# Substitutions in a minibinder against Delta(5)-3-ketosteroid isomerase

The target is Delta(5)-3-ketosteroid isomerase from Sphingomonadales.

Target sequence: MTQADQTVNYRATLEAYIRAWATNDKALLLSIFDDGCILEDPVGTPAFSGHDGLSRFWDFAHQDTGRQLTPALEEIRINADQGVMRFVMQVRDEAKKAGMNLSIIEHIAFAPDGRIRHLRAFWDETNVSIPEGLAPLLPDIEDAYQQ

Starting binder sequence: GDFEELEKEMRKILDKVKNPELRKQLEKLLEKLKKMLEKSEDDDDDDDDDEENDEELKELYDELQKFIKFFKFMKGQ

Here is the predicted structure of the unmutated complex.
């Protein structure tokens, strides 16, 4: 087996990650994560574990049905079974004329089958910008992080 | 009251927000909230105050509280 084949599979997983957010496809997102996955988002907060944890994170991110989340992919790099991805999450609430952009870098460790075993998202308030002409949306954390 | 506690908490963290554009936006939101509260308290004989203003006030208050919670958690208390 060649490492080139594994690298191509890993890239497709990250492209599917971006597509899942872009198309609001929760099932796609769950399908690309390993059953024993760990999600740290952002790094420094308590991790979400497994598909149950991932589902809670997804539901938190979509709890406000007036908000649209649109990732703008900037770069993917993959070495061996590890990846780094950089993108901007564009959050918009059209009814309120409000938004924020969140500049995110993520590290990914892959399982051998190409699914994500561990995802760590790096961002904080220094990575928030408010698009010109929009009212601010502000970052938040899920209450579950605190309980 | 509730705004005074919010303002106190926000003032504690504003100098620690390392994003100057975000800090400026937070200050503007806090001032907007203050003005909305002063107007609501002051005047309308009726409180047939438009529900839109009350809704906006609640949303702004909630948004700022969420940011305070986020920032304190990310910065370790």
């Amino acid at each position: 087996m060649t490492q080139a084949d594994q690298t191509v599979n890993y890239r497709a997983t990250l492209e599917a990650y971006i597509r899942a957010w872009a198309t609001n496809d929760k099932a796609l997102l769950l399908s690309i994560f390993d059953d024993g996955c760990i999600l740290e988002d952002p790094v420094g907060t308590p991790a979400f574990s497994g598909h149950d944890g991932l589902s809670r994170f997804w539901d938190f991110a979509h709890q406000d049905t007036g908000r649209q989340l649109t990732p703008a992919l900037e770069e993917i790099r993959i070495n061996a079974d590890q990846g780094v991805m950089r993108f901007v999450m564009q959050v918009r609430d059209e009814a309120k004329k409000a938004g924020m952009n969140l500049s995110i870098i993520e590290h990914i460790a892959f399982a051998p089958d190409g699914r994500i075993r561990h995802l760590r998202a790096f961002w904080d308030e220094t990575n928030v910008s408010i698009p010109e002409g929009l009212a601010p949306l502000l970052p938040d954390i899920e209450d579950a992080y605190q309980q | 009251g509730d705004f005074e506690e919010l303002e106190k908490e926000m003032r504690k963290i504003l100098d620690k927000v390392k994003n100057p554009e975000l800090r400026k936006q937070l200050e503007k939101l806090l001032e907007k909230l203050k003005k909305m509260l002063e107007k609501s308290e002051d005047d309308d004989d009726d409180d047939d105050d438009d529900e839109e203003n009350d809704e906006e006030l609640k949303e702004l208050y909630d948004e700022l509280q969420k940011f305070i919670k986020f920032f304190k958690f990310m910065k370790g208390q």

Every structure here is a prediction, and every outcome is inferred from those structures, with nothing measured.

## Step 1: Asn19 to Asp and Phe73 to Tyr

Asn19, in a binder loop, hydrogen-bonds to the target backbone at Glu125 and Val128 and touches Thr126. Phe73, on binder helix 3, lies against target Thr45, Pro46, Ile141 and Gln146.

Predicted affinity falls sharply, and the starting design stays. No reliable binding mode emerges, so there are no new contacts to read. An aspartate beside target Glu125 might be repelled, but the tyrosine's added hydroxyl could also be responsible.

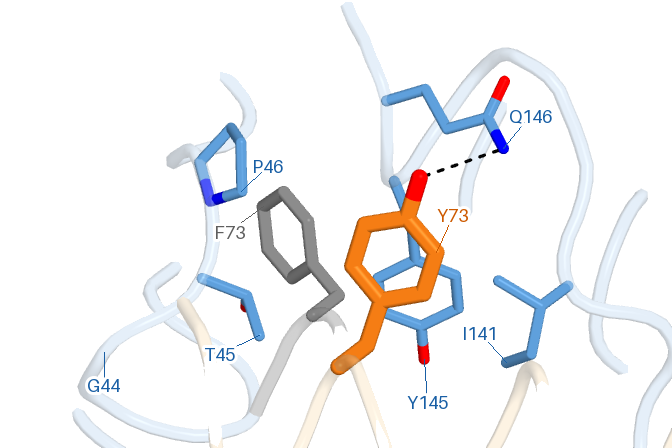
Phe73 to Tyr, with the old side chain in gray, the new one in orange, and target residues including Thr45, Pro46 and Ile141 in blue. Dashes in these pictures mark polar contacts in a single prediction; a bond that most other predictions lack is treated as absent in the text.

## Step 2: Lys18 to Arg and Glu63 to Leu

The binder's loop residue Lys18 only grazes target Glu125 and Thr126. Glu63, on helix 3, forms a salt bridge with target Arg67 and a hydrogen bond to the backbone of Leu138.

Predicted affinity rises, and both substitutions are carried forward. Arg18 makes salt bridges with target Asp124 and Glu125, adds a backbone hydrogen bond to Glu125 and rests on Thr126. Leu63 trades the polar contacts for nonpolar packing against target Leu138. Either the charge pairing or the hydrophobic contact could account for the gain.

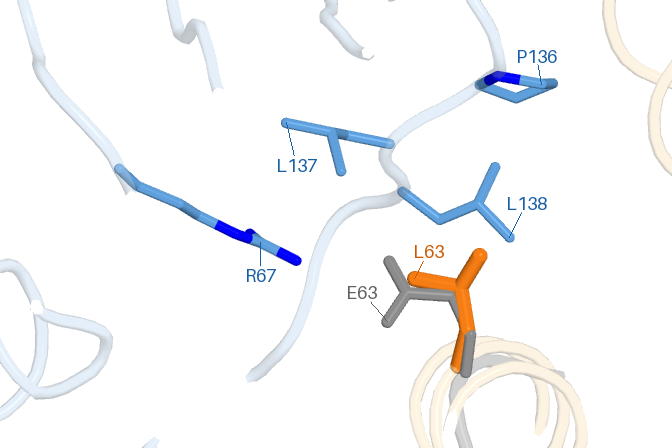
Glu63 to Leu, with target Arg67, Pro136, Leu137 and Leu138.

## Step 3: Phe70 to Trp

Phe70, on binder helix 3, sits against target Trp123, Pro139, Asp140 and Ile141.

The variant is a better predicted binder and becomes the best design so far. Trp70 keeps target Trp123, Pro139 and Asp140 and touches Glu125 in place of Ile141, while binder Lys69 leaves target Gln146. The larger indole probably spans the gap between these two stretches of target loop more fully.

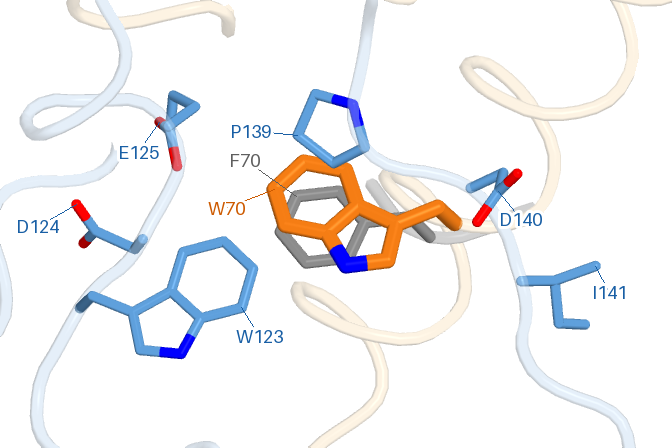
Phe70 to Trp, among target Trp123, Glu125, Pro139, Asp140 and Ile141.

## Step 4: Trp70 to Val and Gln77 to Thr

Binder Trp70 connects target Trp123 and Glu125 with Pro139 and Asp140. Gln77, the binder's C-terminal residue, touches target Gly44 and Thr45.

Predicted affinity is far lower, and neither change is kept. The binder can no longer be placed on the target with confidence. A small, branched valine presumably cannot fill the indole's space and suits a helix less well, although Thr77 may contribute.

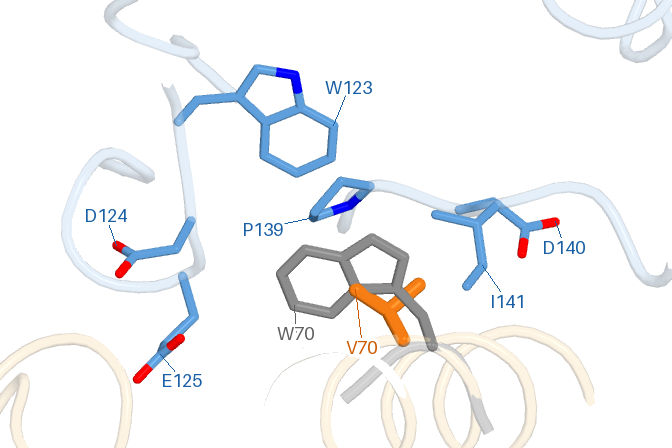
Trp70 to Val, with target Trp123 through Glu125 and Pro139 through Ile141.

## Step 5: Asn19 to Ala and Phe67 to Tyr

Binder Asn19 hydrogen-bonds to the backbone of target Glu125 and Val128, while Phe67, on helix 3, covers target Leu138 and Pro139.

This pair makes a much poorer predicted binder and is dropped. The modelled complex is too uncertain to interpret. Alanine cannot make side-chain hydrogen bonds, and tyrosine may push a hydroxyl into a nonpolar contact, so either could be costly.

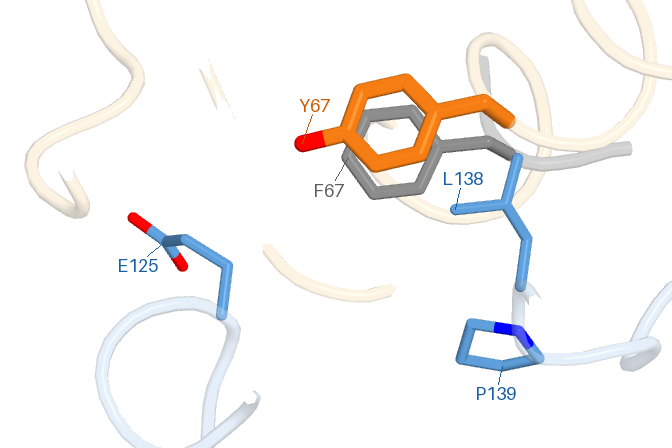
Phe67 to Tyr, beside target Glu125, Leu138 and Pro139.

## Step 6: Val17 to Ala and Leu26 to Tyr

Val17, in the binder loop, just brushes target Glu125. Leu26, on helix 2, leans on target Leu138.

Predicted affinity falls steeply, so the design from step 3 stands. Ala17 stays marginal, and Tyr26 reaches target Pro136 as well as Leu138. Although binder Glu21 gains target Ser129 and Ile130, binder Arg18 loses its salt bridge to Glu125, and binder Gln25 and Leu63 come off Pro136 and Leu138, respectively. The bulky ring may shift the binder, or the alanine may loosen its loop.

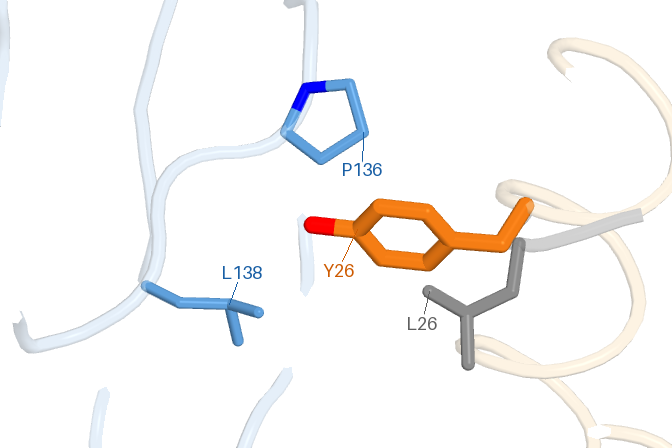
Leu26 to Tyr, next to target Pro136 and Leu138.

## Step 7: Phe67 to Ser

The only change is to the binder ring that lies over target Leu138 and Pro139.

Predicted affinity is much lower, and Phe67 stays. Ser67 hardly reaches Leu138 and loses Pro139. Binder Lys66 and Lys69 gain salt bridges to target Asp140 and Glu142, respectively, but these apparently cannot make up for uncovering a hydrophobic patch.

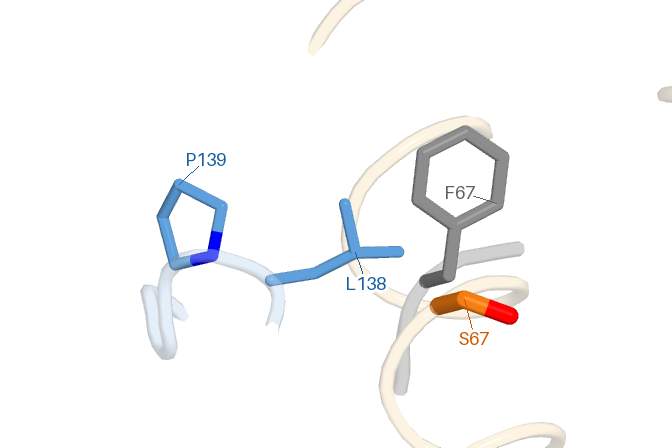
Phe67 to Ser, with target Leu138 and Pro139.

## Step 8: Glu59 to Asp and Phe71 to Leu

Both positions are on binder helix 3, where Glu59 makes glancing contact with target Lys96 and Phe71 rests on target Glu125.

The result, a far poorer predicted binder, is set aside. Asp59 has no lasting contact, and Leu71 still touches Glu125. Binder Trp70 gains target Val128 and Ile141, but binder Leu22, Leu26 and Lys66 lose their packing against Val128, Leu138 and Asp140, respectively. Phe71 may help seat the helices, though its effect is not separated from that of Asp59.

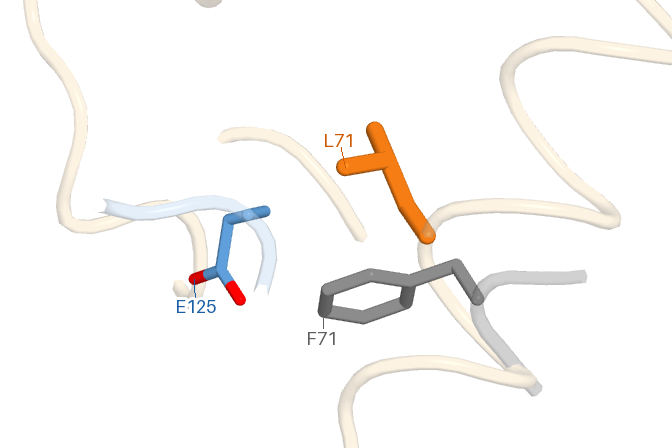
Phe71 to Leu, beside target Glu125.

## Step 9: Leu29 to Phe and Lys75 to Leu

Leu29, on binder helix 2, touches target Pro136. Lys75, on helix 3, forms a salt bridge with target Glu125.

Predicted affinity falls a long way, and both changes are discarded. Phe29 still meets Pro136, but Leu75 finds no stable partner. Binder Gln25, Leu26 and Lys66 lose packing, while binder Leu63 and Lys69 pick up target Pro136 and Glu142. Removing a polar partner from Glu125 and crowding helix 2 are both plausible causes.

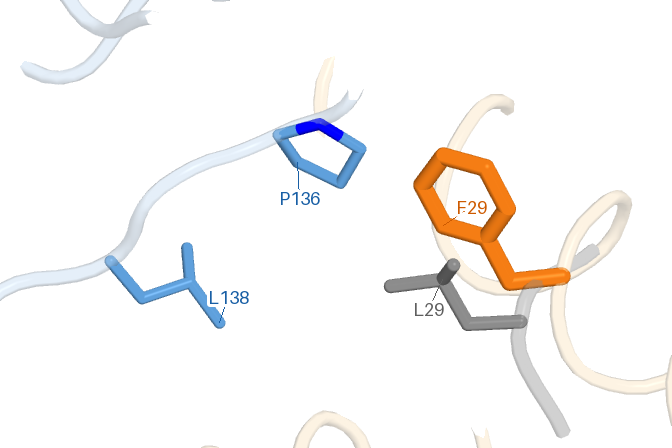
Leu29 to Phe, near target Pro136 and Leu138.

## Step 10: Gly1 to Pro and Lys75 to His

Gly1, at the binder's N-terminus, has no persistent contact with the target, whereas Lys75 pairs with the charge of target Glu125.

Predicted affinity is higher, making this the best design so far. Pro1 also stays off the interface, and His75 replaces the salt bridge with a hydrogen bond to Glu125. Binder Trp70 gains target Asp124, and binder Met74 gains target Thr45. The shorter histidine may let helix 3 settle closer while keeping a polar link, but an indirect effect of the proline cannot be excluded.

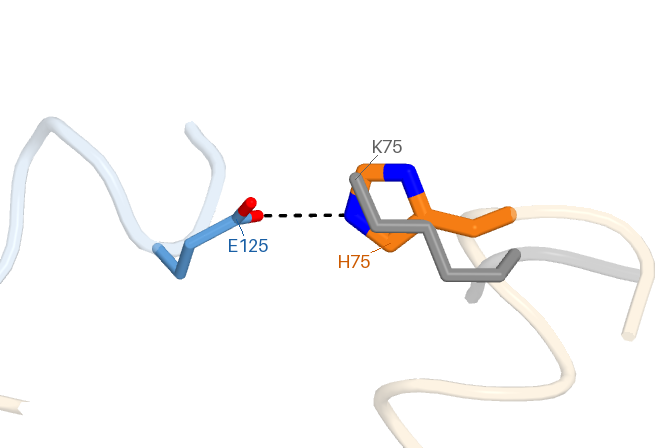
Lys75 to His, with target Glu125.

## Step 11: Phe67 to Ser and Trp70 to Phe

Binder Phe67 covers target Leu138 and Pro139. One helical turn along, Trp70 now contacts target Trp123, Asp124, Glu125, Pro139 and Asp140.

Predicted affinity falls, and the design from step 10 stands. Ser67 only skims Leu138. Phe70 gives up Asp124 and Asp140 for Leu138 and Ile141, while binder Leu22 also reaches Leu138 and binder Leu26 and Leu63 leave it. This rearrangement seems to replace only part of the lost packing.

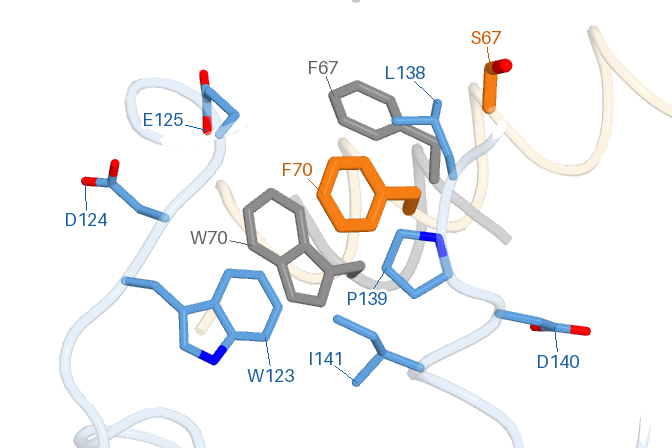
Trp70 to Phe and Phe67 to Ser, with target residues including Trp123, Glu125, Leu138 and Pro139.

## Step 12: Phe67 to Ser

The binder ring over target Leu138 and Pro139 is now replaced alone, with Trp70 and His75 in place.

This is a much poorer predicted binder and is not kept. Ser67 scarcely meets Leu138, and although Trp70 reaches that residue, binder Leu26 and Leu63 lose it. As in step 7, Phe67 appears to anchor the hydrophobic cluster. The penalty is larger than in step 11, which suggests that the effects of positions 67 and 70 depend on each other.

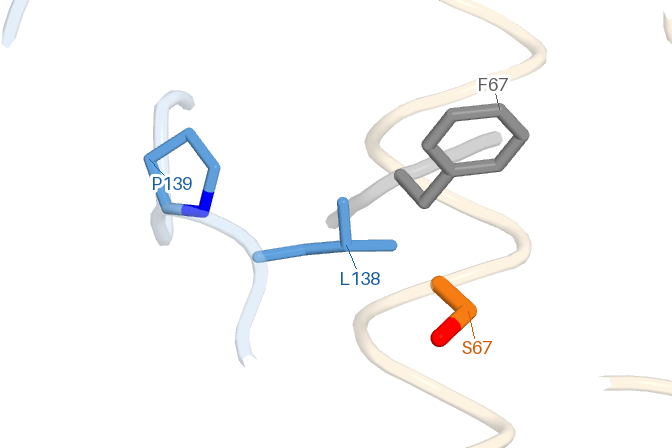
Phe67 to Ser, alongside target Leu138 and Pro139.

## Step 13: Trp70 to Phe and Met74 to Phe

Binder Trp70 spans the target loops around Trp123 and Pro139. Met74, also on helix 3, fits against target Pro42, Gly44, Thr45 and Asp124.

Predicted affinity is far lower, so both residues stay as they were. Phe70 exchanges Asp124 for Ile141, Phe74 retains only Pro42 and Asp124, and binder Arg18 loses its backbone hydrogen bond to target Glu125. A rigid ring may follow this surface less well than flexible methionine, adding to the likely cost of losing the indole.

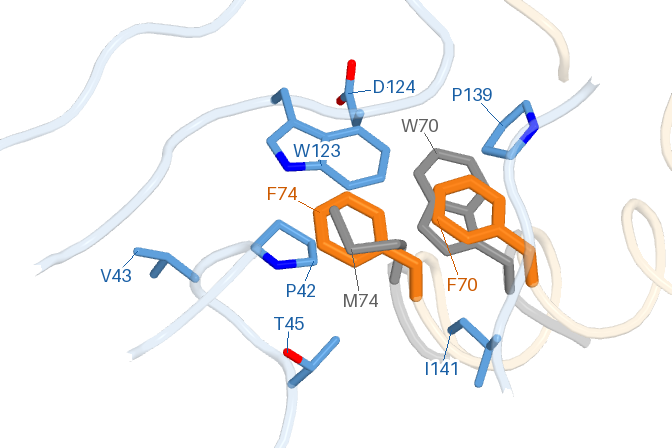
Trp70 to Phe and Met74 to Phe, with target residues including Pro42, Thr45, Trp123 and Asp124.

## Step 14: Trp70 to Phe and Gln77 to Arg

Binder Trp70 lies between the same target loops, while the terminal Gln77 by now has no consistent target contact.

Predicted affinity is lower, and the pair is dropped. Arg77 finds no partner either. Phe70 keeps all of the tryptophan's neighbours and adds target Ile141, yet binder Arg18 loses its salt bridges to target Asp124 and Glu125 and its backbone hydrogen bond. The local contacts do not explain the result, but the loss at Arg18 might.

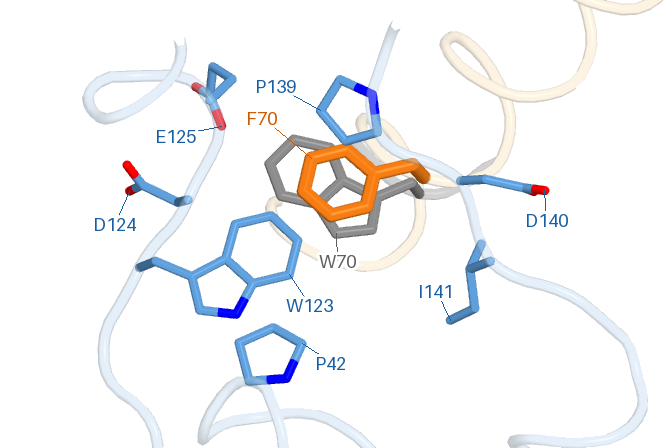
Trp70 to Phe, among target residues including Trp123, Asp124, Glu125 and Ile141.

## Step 15: Glu59 to Ile

Glu59, on binder helix 3, is only just within reach of target Lys96.

The substitution gives a poorer predicted binder, and the glutamate is retained. Ile59 has no lasting target contact, and binder Met74 loses target Thr45. These small changes explain little, though a longer-range attraction to Lys96 may have been removed.

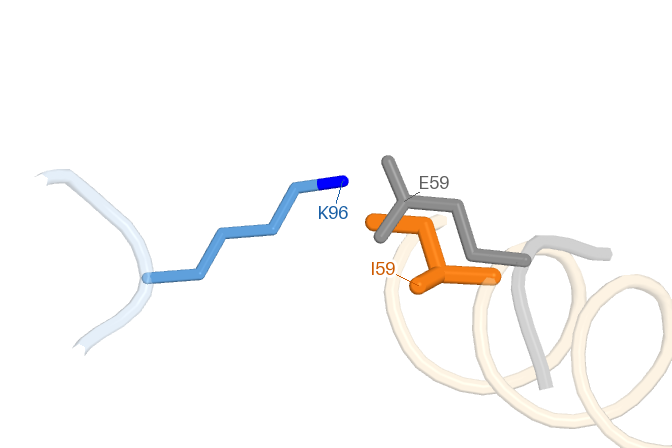
Glu59 to Ile, near target Lys96.

## Step 16: Leu14 to Ala and Trp70 to Phe

Leu14, on binder helix 1, makes no regular contact with the target. Trp70 touches target Trp123 through Glu125, Pro139 and Asp140.

Predicted affinity falls greatly, and neither substitution is kept. Ala14 remains off the interface, while Phe70 meets target Glu125, Leu138, Pro139 and Ile141 but no longer Trp123. Binder Glu21 gains target Ser129 and Ile130, as binder Leu26, Leu29 and Leu63 lose their hold on the Pro136 and Leu138 patch. Leu14 may support the binder's own core, although this pair does not isolate its role.

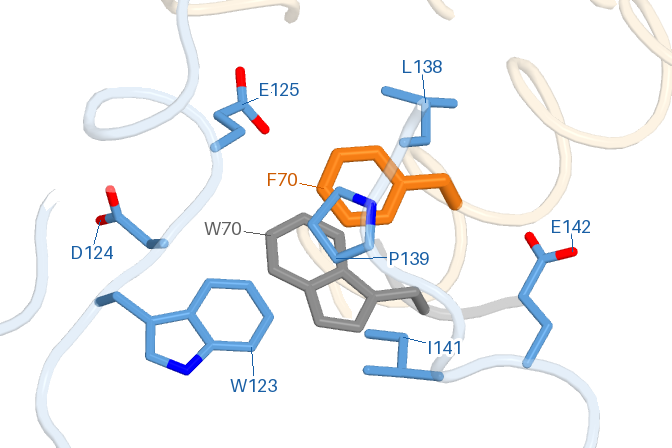
Trp70 to Phe, with target residues including Trp123, Glu125, Leu138 and Pro139.

## The best design and what the target favors

The best design overall comes from step 10 and is a far better predicted binder than the start, with a confidently modelled interface. It carries Gly1 to Pro, Lys18 to Arg, Glu63 to Leu, Phe70 to Trp and Lys75 to His.

Final binder sequence: PDFEELEKEMRKILDKVRNPELRKQLEKLLEKLKKMLEKSEDDDDDDDDDEENDEELKELYDLLQKFIKWFKFMHGQ

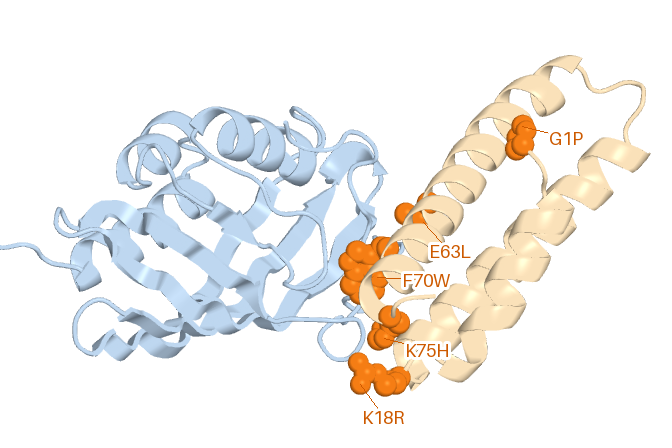
The whole final complex, with the target in pale blue, the binder in pale orange and the side chains that differ from the start as orange spheres.

The predictions favor a hydrophobic face over target Pro136, Leu138 and Pro139, built from binder Phe67 and leucines at 26, 29 and 63. Beside it, they prefer tryptophan at 70, reaching across to the target's Trp123 loop. Positions 67 and 70 have the clearest support, from single substitutions. Binder Phe71 rests on target Glu125, and binder Phe73 and Met74 extend the face to the target loop from Pro42 to Pro46.

Around the target's acidic Asp124 and Glu125, the favored design offers positive charge and hydrogen bonds, through arginine at 18, asparagine at 19 and histidine at 75. The evidence for these comes only from paired changes.

The predictions argue against a small polar residue at binder position 67 and against isoleucine in place of Glu59. More tentatively, they disfavor a small side chain at 70, aromatic rings at 26, 29 or 74, hydroxyls on the rings at 67 or 73, trimming Leu14, Val17 or Phe71, and taking polar partners away from target Glu125.